Designing a nanobody against OCRL

The target is OCRL inositol polyphosphate-5-phosphatase: QLPLDFDNNGTEDPPLKIPKEIWLLVDHLYKHACQEEDLFQTPGMQNELQDIIDCLDTTIPVTIPGSNHSVAEALLIFLEALPEPVVCYELYNNCLDSALDSRLCRQVISQLPRVHRNVFRYLMAFLRELLKYSQYNNLNANMIATLFASLMIRPPPKVSGRQSAQERQKSIDFILSFLLSGDEE

The starting nanobody, numbered sequentially along its chain, is: EVQLQASGGGLVQAGGSLRLSCAASGSSIKNMIVAWYRQSPGKERELVAKSYKRITYFADSVKGRFTISNDAAKNTVDLQMNSLKPEDTAVYYCNAREVGGLVQDDGDYDVWGQGTQVTVSS

All structures here are computed, and each effect reflects how a model rates the predicted interface, with nothing measured.

1. Our first candidate is Gly101Arg, in the nanobody's CDR3, and it is predicted to be advantageous. The glycine only grazes the target's Phe40 and Leu76. The arginine brings its positive charge near the target's Arg168, and the binder's Lys53 loses a hydrogen bond to the target's Gln46, so these contacts do not explain the gain. This candidate becomes the template, the design we build on.

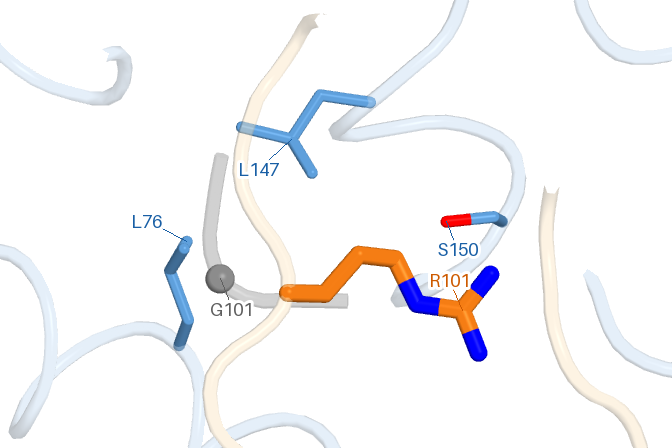
Gly101Arg near the target's Leu76, Leu147 and Ser150, with old side chains in gray, new ones in orange and target residues in blue. The close-ups each come from a single predicted structure, whose polar contacts are dashed; the description keeps to bonds found in a majority of the models.

2. Next comes Asn31Asp + Arg97Asp + Tyr109Arg, and computed binding goes down sharply. The model can no longer place the nanobody reliably. In the template, Asn31 in CDR1 and Tyr109 in CDR3 contribute little contact, whereas Arg97 in CDR3 forms a salt bridge with the target's Glu80. An aspartate there would set acid against acid, a plausible cause, though three substitutions share the result. We keep the template.

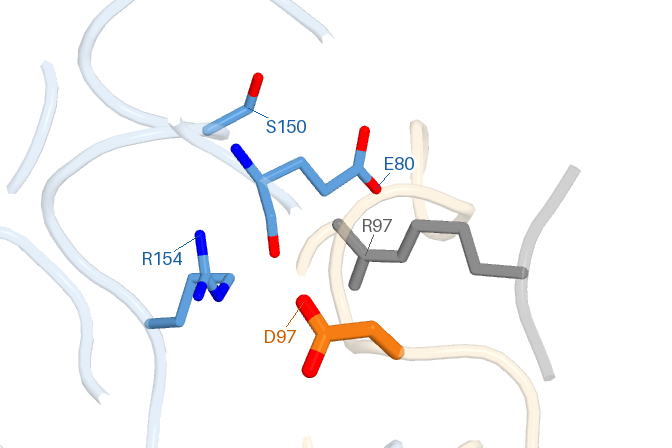
Arg97Asp laid onto the template's pose, with the target's Glu80, Ser150 and Arg154.

3. Arg54Ser + Arg97Lys + Leu102Asn ranks better. In CDR2, Ser54 gives up the arginine's salt bridge to the target's Asp54. In CDR3, Asn102 touches only the target's Gln41, where leucine covered the loop from Phe40 to Pro43. Lys97 keeps the bridge to Glu80 and no longer crowds the target's positive Arg154. Less repulsion may outweigh the lost contacts, but no substitution is tested alone. All three enter the template.

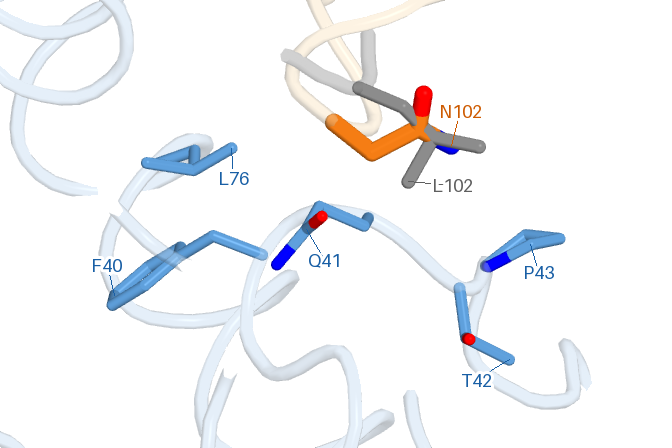
Leu102Asn beside the target's Phe40, Gln41, Thr42, Pro43 and Leu76.

4. With Tyr52Phe, in CDR2, computed binding stays about level. Both rings rest against the target's helical Ile53 and Ile77, and phenylalanine also reaches Leu49. The hydroxyl seems dispensable on this hydrophobic patch. The template retains its tyrosine.

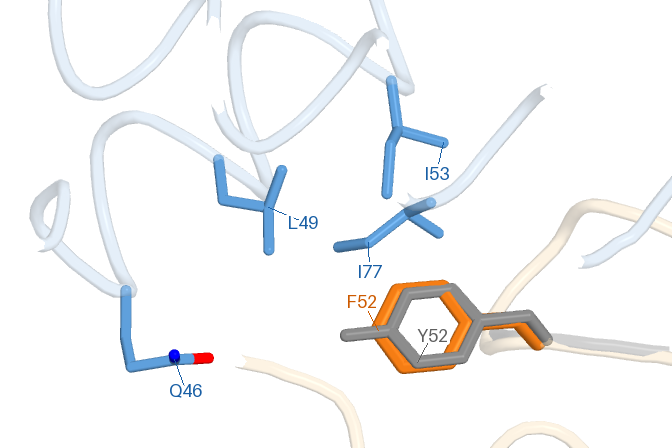
Tyr52Phe among the target's Gln46, Leu49, Ile53 and Ile77.

5. Lys50Met + Asn102Met + Asp110Tyr brings a large predicted loss. Lys50, in CDR2, donates hydrogen bonds to the backbone of the target's Glu80 and Leu82, which methionine cannot do. In CDR3, Met102 spreads onto the target's Phe40, Leu139, Met143 and Leu147, and Tyr110 meets Arg154 and Pro155, where the aspartate only brushed Arg162. But the pose shifts, trading away contacts with the target's Ile53, Ala81 and Pro83 for others. The added hydrophobic contact may not make up for losing the lysine's anchor. We carry none of these forward.

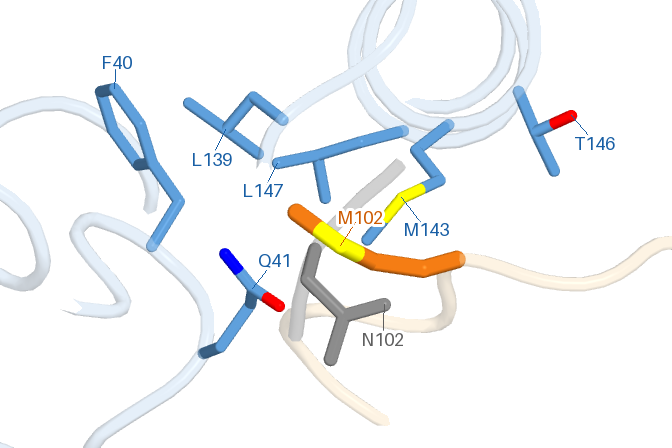
Asn102Met, with the old binder laid onto the new pose, near the target's Phe40, Gln41, Leu139, Met143, Thr146 and Leu147.

6. Lys53Leu + Val99Ile + Gly100Arg is predicted to be tolerated, with little change in rank. Leu53, in CDR2, settles against the target's Ile53, which the lysine hardly reached. In CDR3, Ile99 meets the target's Ile77 just as valine did, and Arg100 adds a hydrogen bond to Ser150. Meanwhile the binder's Asp108 loses a backbone hydrogen bond with the target's Arg162. These changes may cancel out, and the template stands.

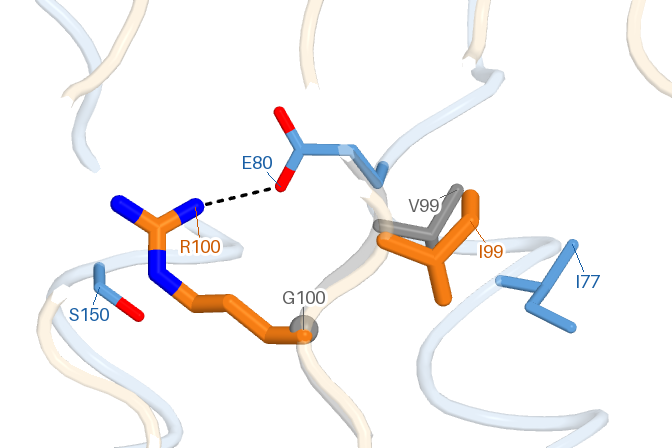
Gly100Arg and Val99Ile with the target's Ile77, Glu80 and Ser150.

7. Arg101Lys ranks about the same. In the current template, Arg101 forms a salt bridge with the target's Glu73. Lysine instead pairs with Glu80 and hydrogen-bonds to Ser150, while the link between the binder's Asp108 and the target's Arg162 drops out. With two glutamates within reach, either positive side chain apparently finds a partner. We stay with arginine.

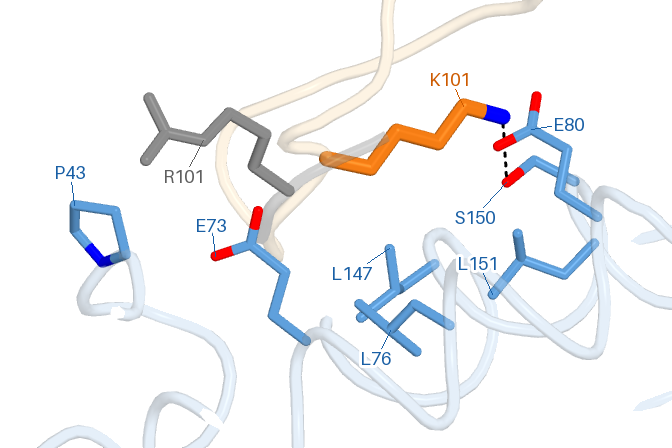
Arg101Lys amid the target's Pro43, Glu73, Leu76, Glu80, Leu147, Ser150 and Leu151.

8. Lys50Ser + Tyr57Val, both in CDR2, is far less likely to bind, by the model. No dependable pose emerges. Serine is probably too short to make the lysine's bonds to the target backbone, and valine lacks the ring that lay against the target's Pro3, Ala81 and Pro83. Either loss could be responsible, and we set the pair aside.

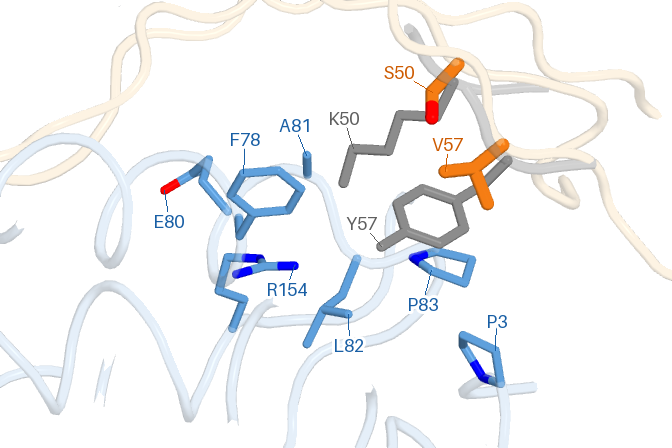
Lys50Ser and Tyr57Val laid onto the template's pose, with the target's Pro3, Phe78, Glu80, Ala81, Leu82, Pro83 and Arg154.

9. Ile33Val + Lys50Arg + Asp108Tyr ranks much worse. Again the nanobody's placement is uncertain. Valine trims the CDR1 side chain that rests on the target's Glu80 and Ala81, and tyrosine replaces the CDR3 residue linked to Arg162. Arginine preserves the charge at binder position 50, but its broad tip may not fit where the lysine's amine does. We cannot separate these effects, and the template is unchanged.

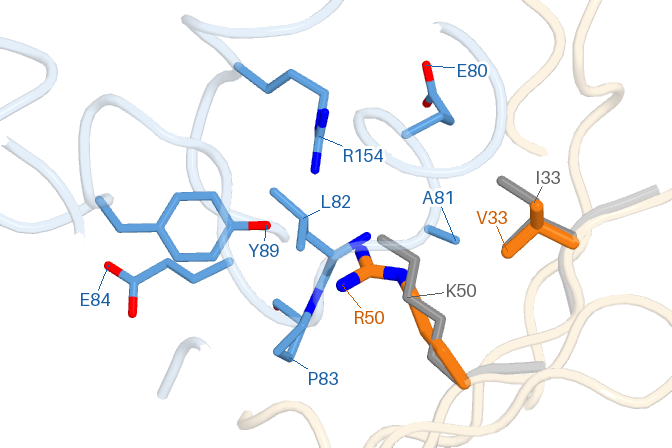
Lys50Arg and Ile33Val laid onto the template's pose, with the target's Glu80, Ala81, Leu82, Pro83, Glu84, Tyr89 and Arg154.

10. For Val103Ile, in CDR3, computed binding goes up. Both residues make a backbone-to-backbone hydrogen bond with the target's Phe40 and touch its helical Met143 and Leu147. Isoleucine now also presses against Phe40, in place of valine's contact with Gln41. One extra methylene probably fills this hydrophobic pocket more snugly. Ile103 joins the template.

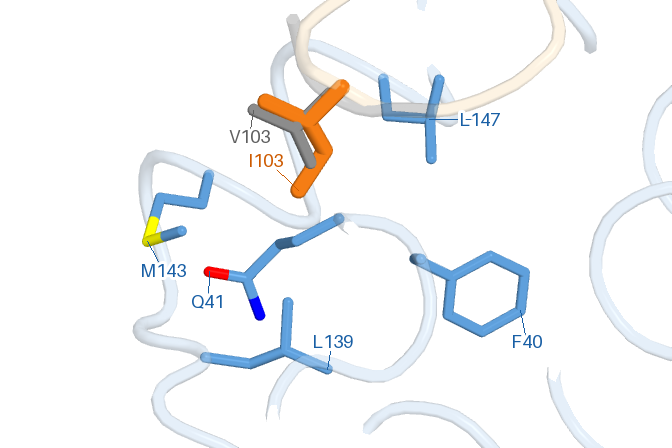
Val103Ile with the target's Phe40, Gln41, Leu139, Met143 and Leu147.

11. Tyr57Leu is predicted to be severely damaging. The tyrosine lies against the target's Pro83, and with leucine the model finds no convincing arrangement of the complex. Because this substitution comes alone, it shows that hydrophobicity is not enough here in the predictions. A flat aromatic face stacks well on proline, and a branched side chain may be unable to imitate it. We keep the tyrosine.

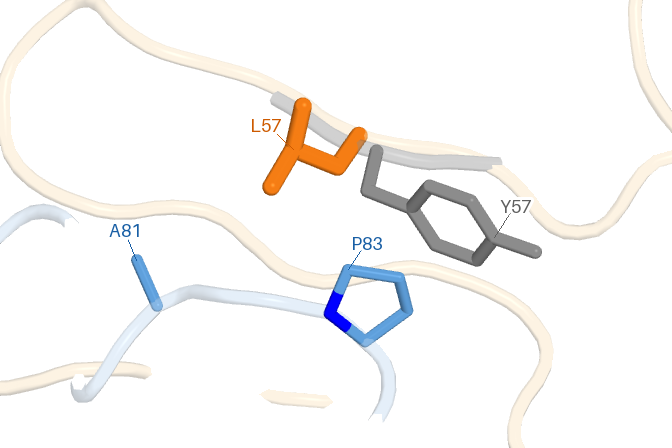
Tyr57Leu laid onto the template's pose, beside the target's Ala81 and Pro83.

12. Val99Pro + Tyr109Glu gives a predicted gain. Pro99 keeps valine's contact with the target's Ile77 and may stiffen CDR3. Tyr109 had no consistent partner, whereas Glu109 forms a salt bridge with the target's Arg162. That charge pair is an appealing explanation, although the proline could contribute too. Both go into the template.

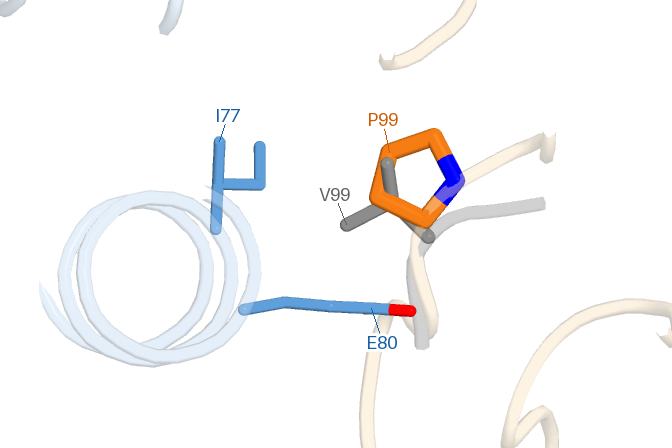
Val99Pro beside the target's Ile77 and Glu80.

13. Ser54Gly + Tyr57Glu makes computed binding fall steeply. In this template, Ser54 hydrogen-bonds to the target's Asp57, and glycine keeps no lasting contact. The binder's Glu57 still touches the target's Pro83, but puts a charge where an aromatic ring used to lie. Given the leucine result, the missing ring is a likely cause, though the glycine may add to it. Neither is retained.

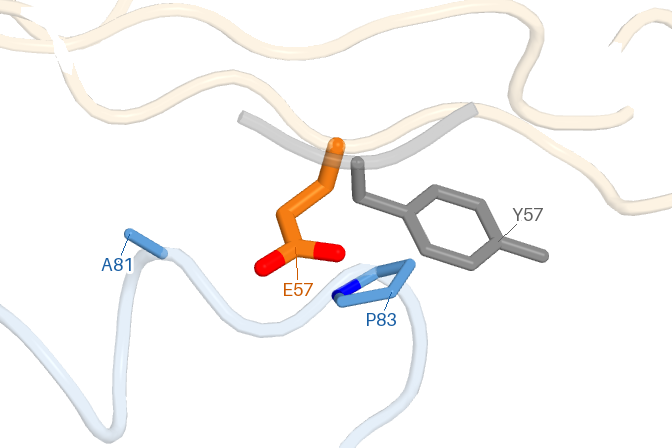
Tyr57Glu next to the target's Ala81 and Pro83.

14. Ile55Leu, in CDR2, leaves the ranking essentially unchanged. Both isomers sit against the target's Ile53 and Phe78, and the binder's Lys53 picks up a contact with the target's Gln50. This patch seems to accept either aliphatic shape. The template keeps isoleucine.

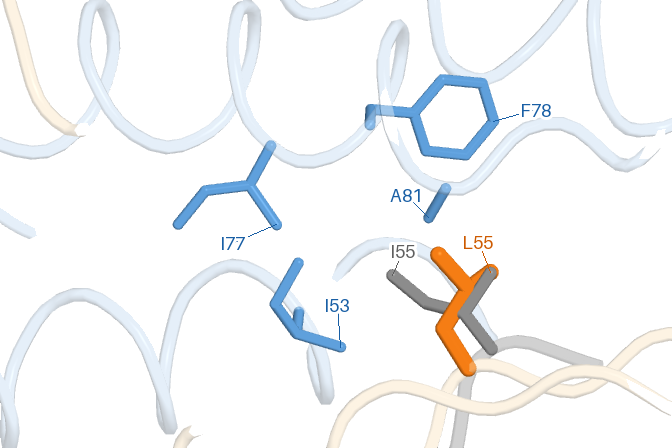
Ile55Leu with the target's Ile53, Ile77, Phe78 and Ala81.

15. Lys53Gln + Tyr57Phe + Gly100Ile is more likely to bind, by the model. Gln53, like the lysine, only skims the target. Phe57 keeps the ring and extends its contacts from the target's Pro83 to Pro3, Phe78, Ala81 and Leu82. Ile100 preserves glycine's backbone hydrogen bond to the target's Glu80 and adds side-chain contact with Glu80 and Leu151. The binder's Asn31 gains a hydrogen bond to the target's Gln46, while CDR3 gives up some contact with Phe40, Gln41 and Gly44. Fuller hydrophobic packing plausibly explains the gain, but the credit belongs to the set, which becomes the template.

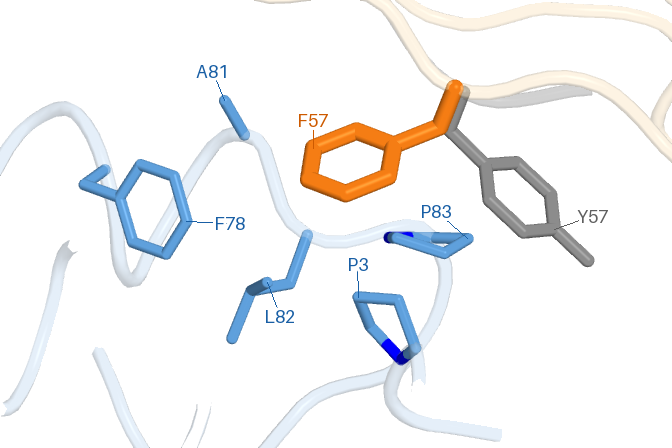
Tyr57Phe with the target's Pro3, Phe78, Ala81, Leu82 and Pro83.

16. Ile33His + Lys97Tyr ranks far worse. His33 still meets the target's Glu80 and Ala81, though with a more polar side chain. Tyr97 touches Glu80 but cannot form the lysine's salt bridge. Elsewhere, the binder's Glu109 loses its bridge to the target's Arg162, and Phe57 loses contact with Pro3. As in candidate 2, removing the positive charge at position 97 is a suspect, but it is not isolated. The template stays.

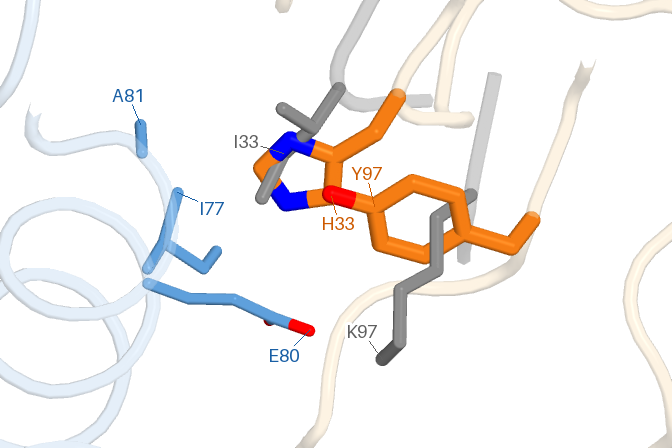
Ile33His and Lys97Tyr with the target's Ile77, Glu80 and Ala81.

Our best design is therefore candidate 15, which carries the substitutions from candidates 1, 3, 10 and 12 along with its own. It ranks far better than the start, and its interface is predicted with confidence.

Its sequence is: EVQLQASGGGLVQAGGSLRLSCAASGSSIKNMIVAWYRQSPGKERELVAKSYQSITFFADSVKGRFTISNDAAKNTVDLQMNSLKPEDTAVYYCNAKEPIRNIQDDGDEDVWGQGTQVTVSS

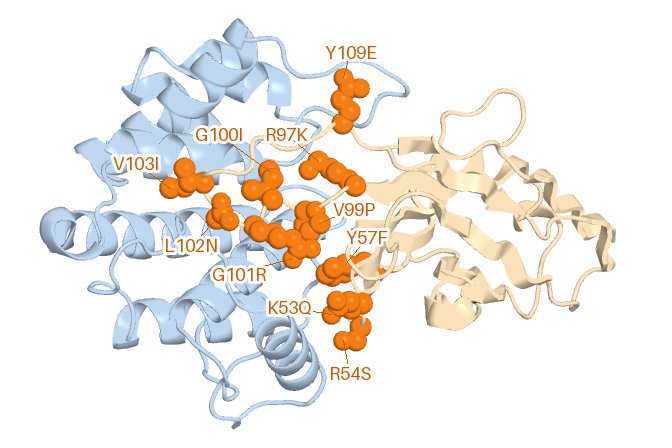
The final complex, with the target in pale blue, the binder in pale orange and side chains that differ from the start as orange spheres.

So what does this target want from a binder? The predictions favor an aromatic ring at binder position 57, lying on the target's Pro83. They favor hydrophobic residues on the neighboring helices: Tyr or Phe at binder position 52 and Ile or Leu at 55, covering the target's Ile53, Ile77 and Phe78. In CDR3, they prefer isoleucine to valine at 103, against the target's Phe40, Met143 and Leu147. The binder's Ile33, Pro99 and Ile100 complete this packing, though their individual value is untested.

Around that surface, the predictions favor well-placed charges on the binder: Lys50 bonded to the backbone of the target's Glu80 and Leu82, a positive residue at 97 paired with Glu80, Arg or Lys at 101 near Glu73 and Glu80, and Glu109 facing Arg162.

Above all, they argue against losing the ring at binder position 57. They also argue against replacing Lys50, even with arginine, removing the positive charge at 97, or changing Ile33, although those warnings come only from combined substitutions.